# Editing a minibinder against a nucleoside 2-deoxyribosyltransferase

The target is nucleoside 2-deoxyribosyltransferase from Methanonatronarchaeia.

Target sequence: MVRIVVCGSLDFTREIGKIRKSLLKMGFEVVVPKTSRDVLDGELSLERVLAEKQSGEIVGRAREVDPLNYYYREIMDSDCVLVLNLDKDGVEGYVGGNTLIEMGFAYVLDKEIYLWKDVPDMGYTDEILLMEPEVLGGDLSKLKKEVGDEVGEG

Starting binder: MSLREEQKRLKEELRRLKASGGGSRSEFRRVRRELLRVREEVFEKIVKALRRAGNDEAYAAGKALLPKVRAFFSANDEEEDEEFEKEEKS

Computed backbone of the complex, before any changes:
Amino acid sequence: MVRIVVCGSLDFTREIGKIRKSLLKMGFEVVVPKTSRDVLDGELSLERVLAEKQSGEIVGRAREVDPLNYYYREIMDSDCVLVLNLDKDGVEGYVGGNTLIEMGFAYVLDKEIYLWKDVPDMGYTDEILLMEPEVLGGDLSKLKKEVGDEVGEG
Amino acid sequence: MSLREEQKRLKEELRRLKASGGGSRSEFRRVRRELLRVREEVFEKIVKALRRAGNDEAYAAGKALLPKVRAFFSANDEEEDEEFEKEEKS
């Protein structure tokens, strides 16, 4: 079973949930960001998490939990990474700093990197291109051609 | 020569060594080490780009994470050595 790690901002938690459902229906094993997973599984309220972020309360909890250490292991154990680079802050296909690091992890570990939308025009566009991501353009069947083949045709 | 081209060339060499039955173990390990070094250099460029973009927090986090990747590769080398010793014993 092919294992996909979805990368995306906490702001995109609802969209991450929709993609997770689609990928599960296609026969993939799916990993999503820890905080988004907890919200999607009903263990945290998205409203509360966003309020804690605004108040700064999350800073203390972040010190006790290492979100990057969690995702580092998940990316190591995956077959590929899907970056949900949705539009944000006036940038089409926005890639945040943490997502860029996660892409870098995937690249160093020789994992396939997929982008949902085109490579963004940002201060690090060239570095994103260096990692040779494959742009899906919303077409999940591109994943099935490369990653899902082992599941069905074996 | 770009880092992308250098990595592609090293990956091709690694596939060739695997296809020929691995050649010598020292050649295989050397090429794999060079590939890791190129990948680490790519990662360092990504981390520096975060500093250039003014994201000092992500920059610092990225710098701290590369040793974890190295630890993963060292563990894989140890597994290969254990497998070789088992084969020699049997």
């Amino acid at each position: 079973m092919v294992r996909i790690v979805v990368c995306g901002s906490l702001d995109f938690t609802r969209e991450i949930g929709k993609i997770r459902k689609s990928l599960l229906k296609m026969g993939f094993e799916v990993v999503v960001p820890k905080t988004s997973r907890d919200v999607l599984d009903g263990e945290l309220s998205l409203e509360r998490v966003l309020a804690e972020k605004q108040s700064g309360e999350i800073v203390g909890r972040a010190r006790e939990v290492d979100p990057l250490n969690y995702y580092y292991r998940e990316i190591m154990d995956s077959d590929c990474v899907l970056v949900l680079n949705l539009d944000k802050d006036g940038v089409e296909g926005y890639v945040g700093g943490n997502t860029l690091i996660e892409m870098g992890f995937a690249y160093v570990l020789d994992k396939e990197i997929y982008l949902w939308k085109d490579v963004p025009d940002m201060g690090y566009t060239d570095e994103i291109l260096l990692m040779e991501p494959e742009v899906l353009g919303g077409d999940l069947s591109k994943l099935k051609k490369e990653v899902g083949d082992e599941v069905g045709e074996g | 020569m770009s880092l992308r081209e250098e990595q592609k060339r090293l990956k091709e060499e690694l596939r060739r060594l695997k296809a020929s039955g691995g050649g010598s173990r020292s050649e295989f390990r050397r090429v794999r080490r060079e590939l890791l070094r190129v990948r680490e250099e790519v990662f360092e460029k990504i981390v520096k780009a975060l500093r250039r973009a003014g994201n000092d927090e992500a920059y610092a986090a990225g710098k701290a994470l590369l040793p974890k990747v190295r630890a993963f590769f060292s563990a894989n080398d140890e597994e290969e050595d254990e497998e070789f010793e088992k084969e020699e014993k049997s």

All structures and changes in binding here are computed, not measured.

## Trial 1: L65H

Leu65, in the binder's third helix, rests against target Phe105. With L65H, the design is predicted to bind more tightly and becomes the template. His65 keeps Phe105, reaches target Leu68 and hydrogen-bonds to target Asp66. A ring with polar nitrogens may suit this boundary between hydrophobic and polar surface.

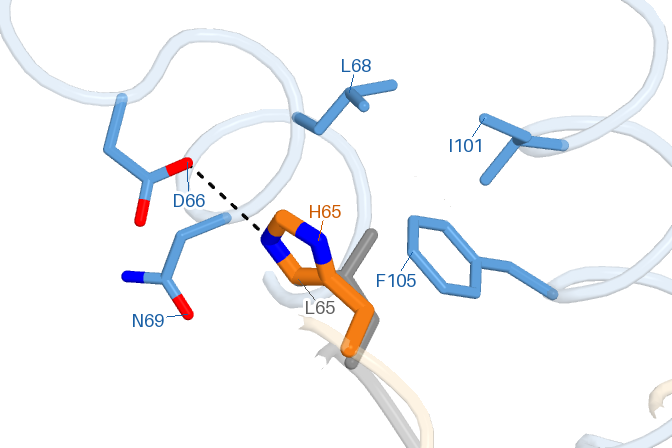
L65H near target Asp66, Leu68 and Phe105, with the old side chain gray, the new one orange and target residues blue. Here and below, any dashes link polar atoms that lie close in one sampled model; the text follows the consensus of the predictions, so the two can differ.

## Trial 2: I46K and L50E

In the second helix, Ile46 touches target Leu100 and Met131, while Leu50 covers target Gly97, Leu100, Ile101 and Tyr124. The predicted effect is strongly negative, and no reliable binding position emerges. Burying charges against this hydrophobic patch is probably costly, though either edit could be responsible.

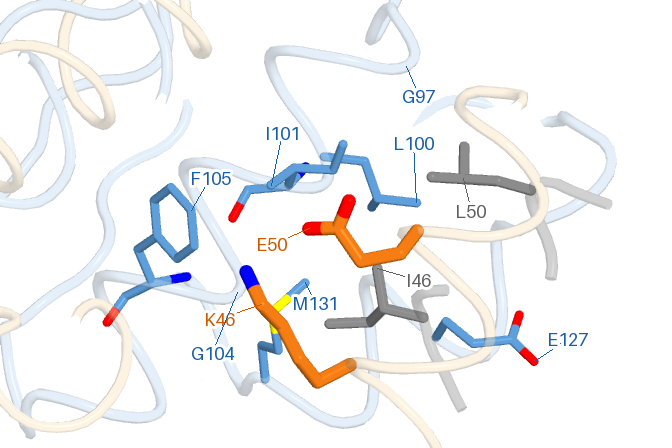
I46K and L50E overlaid on the template's pose, near target Leu100, Ile101 and Met131.

## Trial 3: E80Y

Glu80, in the third helix, makes no lasting contact with the target. Predicted binding is essentially unchanged, and the template stays. Tyr80 also finds no partner, apparently being too distant.

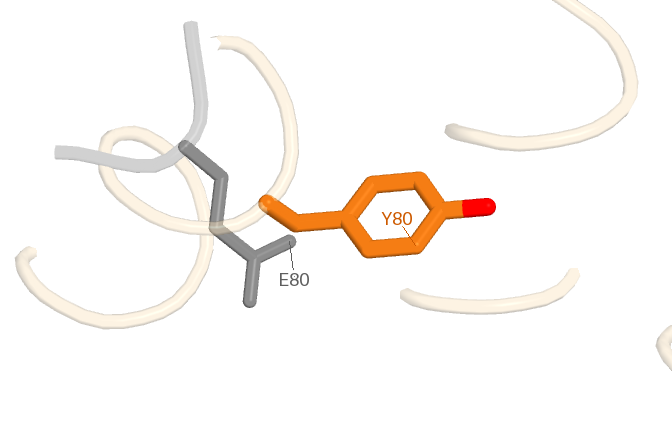
E80Y, with no target residue close enough to show.

## Trial 4: N76K

Asn76, one turn earlier, has no consistent contact with the target either. The predicted effect is neutral, so the edit is dropped. Lys76 adds a charge but engages nothing on the target.

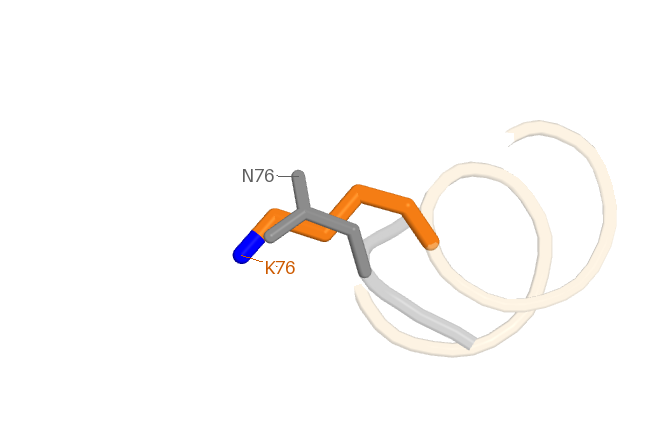
N76K, with no target residue within drawing range.

## Trial 5: R39L and N55Y

Arg39, in the second helix, lies against target Tyr107 and forms a salt bridge with target Asp110. Asn55, in a loop, grazes target Gly97. This variant is predicted to bind more weakly and is set aside. Leu39 touches target Val108 and Tyr55 meets target Tyr124, but these contacts probably cannot repay the lost salt bridge.

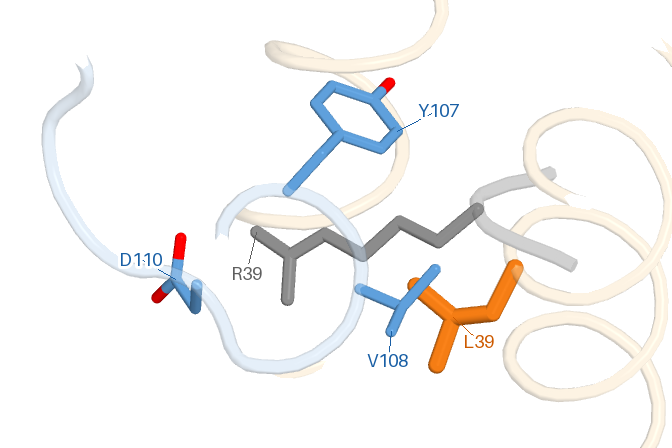
R39L beside target Tyr107, Val108 and Asp110.

## Trial 6: H65F and K68N

Binder His65 contacts target Asp66, Leu68 and Phe105. Binder Lys68 hydrogen-bonds to target Asn69 and leans on target Tyr72. Predicted binding hardly moves, and the template stands. Phe65 sits against target Asn69, Tyr72 and Phe105, while Asn68 only brushes the first two. Ring packing may offset the lost hydrogen bonds, suggesting that histidine's polarity is not essential.

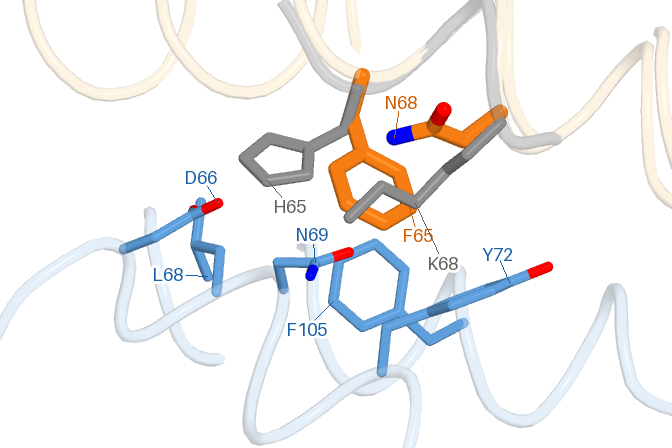
H65F and K68N near target Asp66, Asn69, Tyr72 and Phe105.

## Trial 7: K8Q, A49I and L50H

Lys8, in the first helix, has no persistent partner in the template. In the second helix, Ala49 touches target Glu127 and Leu50 covers the patch around target Leu100. The predicted effect is positive, and all three edits enter the template.

Ile49 spans target Leu100, Tyr124 and Glu127. His50 keeps Gly97, Leu100 and Ile101 and adds a hydrogen bond to the Gly97 backbone, while Gln8 skims target Glu132. Fuller packing and the new bond plausibly outweigh binder Arg52's lost salt bridge with Glu127, but no edit can be credited alone.

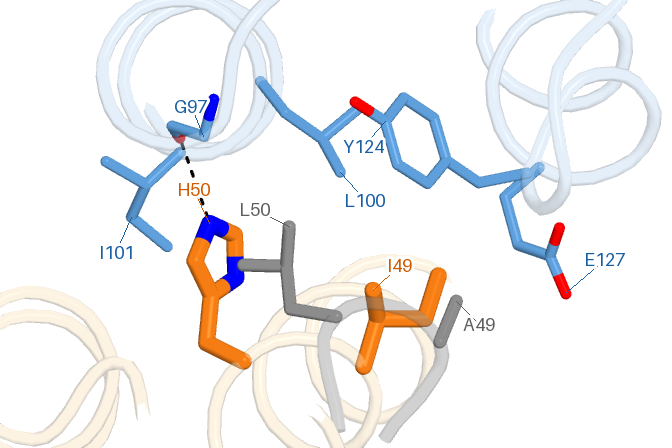
A49I and L50H against target Gly97, Leu100, Ile101, Tyr124 and Glu127.

## Trial 8: R39L

Binder Arg39 now lies along target Tyr107 and Val108, still paired with Asp110. R39L alone is predicted to bind far more weakly, with no dependable placement on the target, and is discarded. Leucine cannot form the salt bridge, which supports the idea that this charge pair anchors the binder.

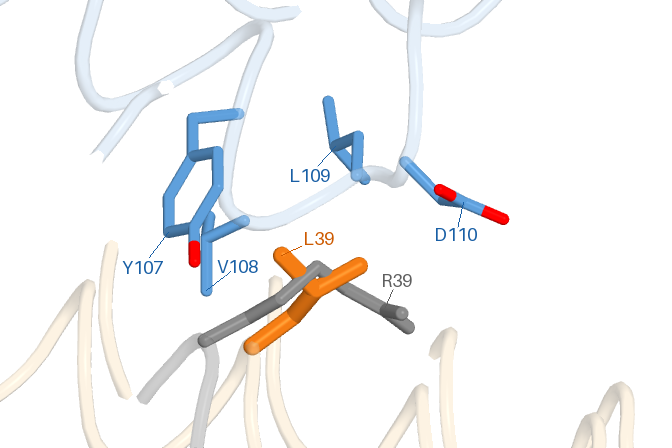
R39L superimposed on the template's pose, near target Tyr107, Val108 and Asp110.

## Trial 9: A58M and L66N

In the third helix, Ala58 sits against target Ile101 and Leu66 lightly touches target Val108. Much weaker binding is predicted, so neither edit is kept. The binder shifts, leaving Met58 grazing target Leu68 and Asn66 against target Tyr72, while binder His50 loses target Leu100. Methionine may be too bulky for alanine's space, although the polar Asn66 could also contribute.

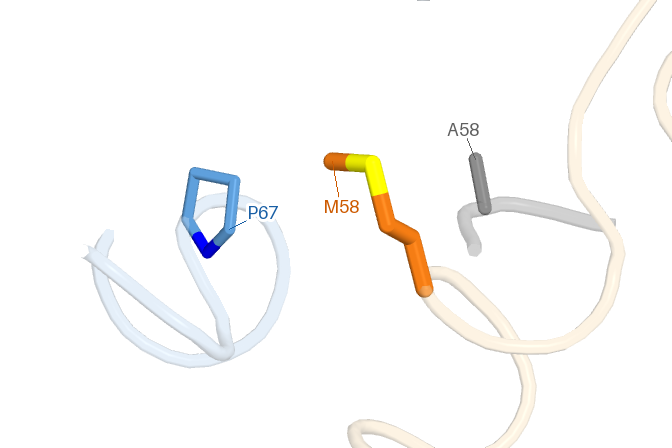
A58M near target Pro67, with the old binder overlaid on the new pose.

## Trial 10: E40Q, V42I and F72Y

In the second helix, Glu40 brushes target Val108 and Val42 nestles against target Tyr107 and Leu130. Phe72, in the third, touches target Met76. The predicted effect is strongly negative, and the template is unchanged. Gln40 and Ile42 keep the same partners, and Tyr72 adds target Leu109. Binder Arg39 and Val69 lose their respective contacts with Val108 and Leu109, but the contacts do not readily explain so large a drop.

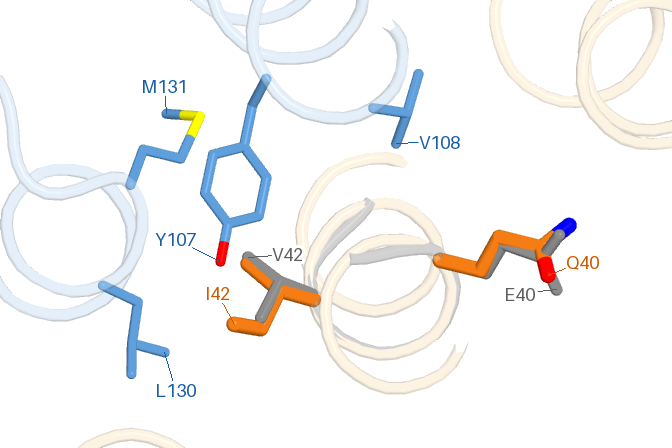
E40Q and V42I near target Tyr107, Val108, Leu130 and Met131.

## Trial 11: L66M

Binder Leu66 makes only glancing contact with target Val108. Binding is predicted to stay about the same, and leucine is retained. Met66 meets Val108 more fully, apparently to little benefit at this peripheral site.

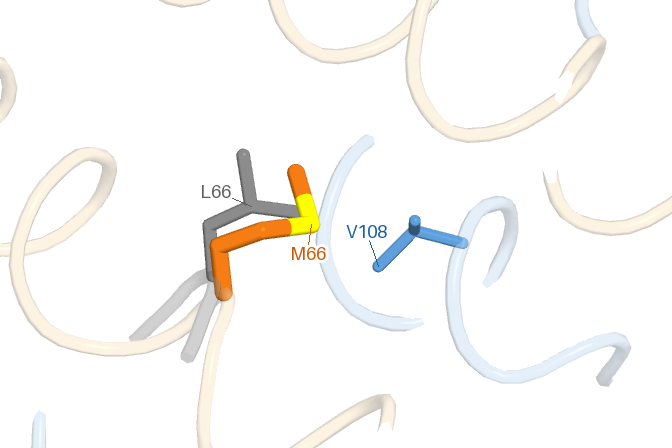
L66M beside target Val108.

## Trial 12: R4K and F72Y

Arg4, in the first helix, grazes target Leu130, and binder Phe72 rests on target Met76. The pair is predicted to bind more tightly and gives the new template. Lys4 still just reaches Leu130, and Tyr72 lightly touches Met76 and target Leu109. These faint contacts do not explain the gain. They leave either edit as a possible cause, although the result suggests that F72Y alone did not drive the drop in trial 10.

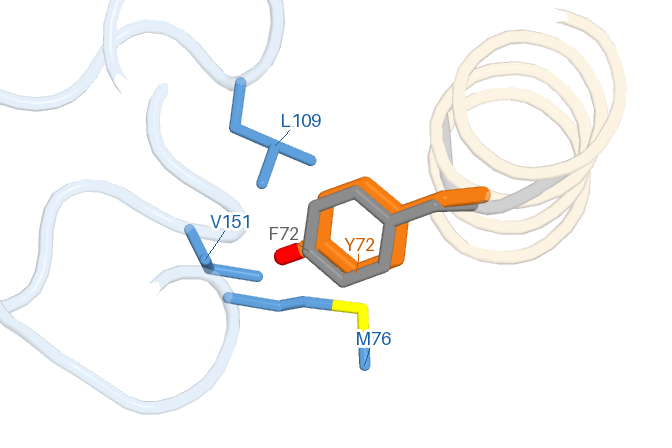
F72Y near target Met76, Leu109 and Val151.

## Trial 13: R32K and R39K

Arg32, in the second helix, has no regular target partner. Arg39 contacts target Tyr107, Val108 and Asp110, and hydrogen-bonds to the Val108 backbone. The predicted effect is negative, so both arginines stay. Lys32 remains unengaged, while Lys39 keeps Tyr107 and the salt bridge but loses Val108. Charge alone seems insufficient, since arginine's broad guanidinium group can serve Asp110 and the backbone together.

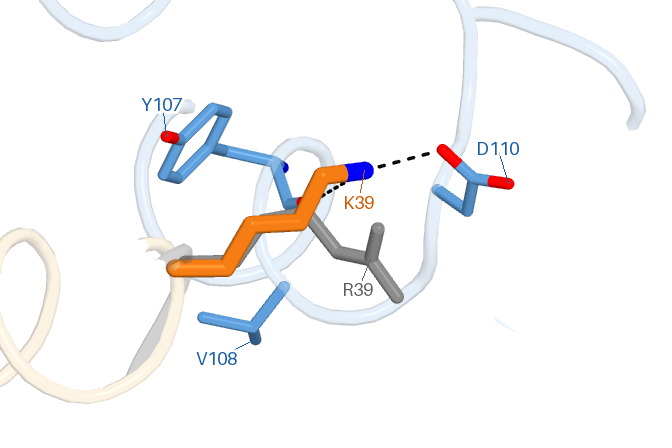
R39K beside target Tyr107, Val108 and Asp110.

## Trial 14: F43H, E57N and A61S

Phe43, in the second helix, fits against target Ile101, Gly104, Phe105 and Val108. Glu57 and Ala61, in the third, touch target Leu68. Together the edits are predicted to weaken binding, and they are dropped. His43 hydrogen-bonds to the Gly104 backbone but loses Ile101. Asn57 loosens from Leu68, while Ser61 stays against it. A smaller, polar ring probably suits this hydrophobic site less well, though its effect is not isolated.

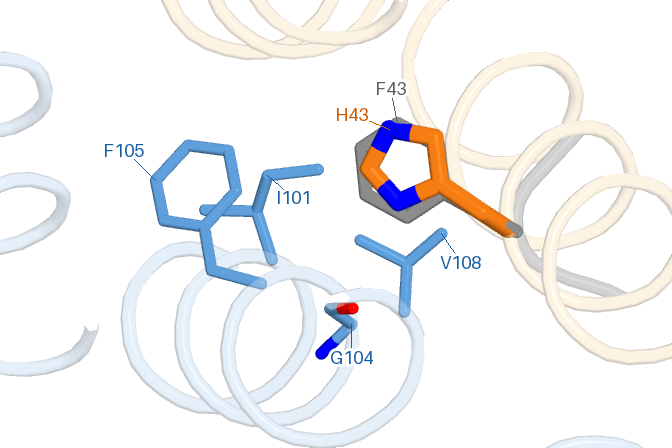
F43H among target Ile101, Gly104, Phe105 and Val108.

## Trial 15: Q7T, R39K and I49A

Gln7, in the first helix, hydrogen-bonds to target Tyr107 and the Leu130 backbone. Arg39 holds target Tyr107, Val108 and Asp110, and Ile49 spans target Leu100, Tyr124 and Glu127. This variant is predicted to bind much more weakly, and the template stays. The binder shifts, with Thr7 only skimming Tyr107, Lys39 keeping just the salt bridge and Ala49 just Glu127. Shortening all three side chains likely removes too much support at once.

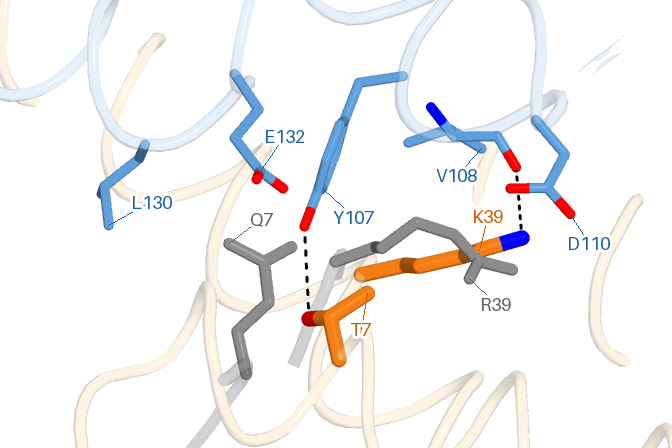
Q7T and R39K near target Tyr107, Asp110, Leu130 and Glu132.

## What this target wants from a binder

The best design is the template from trial 12, carrying R4K, K8Q, A49I, L50H, L65H and F72Y. It is predicted to bind far more tightly than the starting binder, with a confidently modelled interface.

Final binder: MSLKEEQQRLKEELRRLKASGGGSRSEFRRVRRELLRVREEVFEKIVKIHRRAGNDEAYAAGKAHLPKVRAYFSANDEEEDEEFEKEEKS

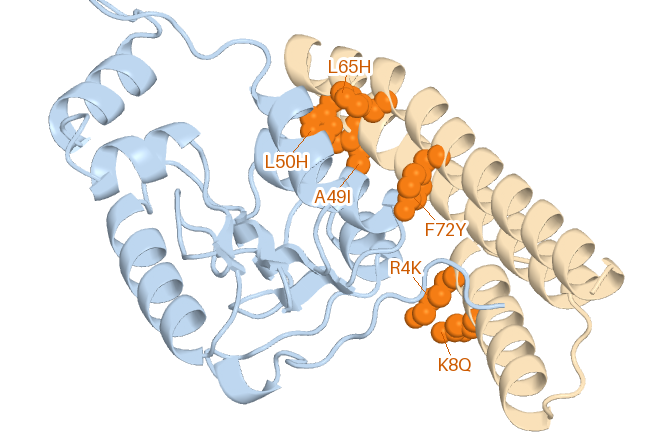
The final complex, with the target pale blue, the binder pale orange and side chains that differ from the start as orange spheres.

The predictions favor a hydrophobic second-helix face, with binder Val42, Phe43, Ile46 and Ile49 covering the target surface around Leu100, Ile101, Phe105, Tyr107 and Leu130. Polar anchors flank it. Binder Arg39 pairs with target Asp110 and the Val108 backbone, Gln7 reaches target Tyr107 and the Leu130 backbone, and His50 bonds to the target's Gly97 backbone. On the third helix, they favor a ring at position 65 against target Phe105 and, more tentatively, a small residue at 58.

They argue against replacing Arg39, charging positions 46 and 50 together, or shortening the anchors. A polar ring at 43 also looks unfavorable, though it was tried only alongside other edits. The substitutions at binder positions 76 and 80, away from the target, bring no predicted benefit.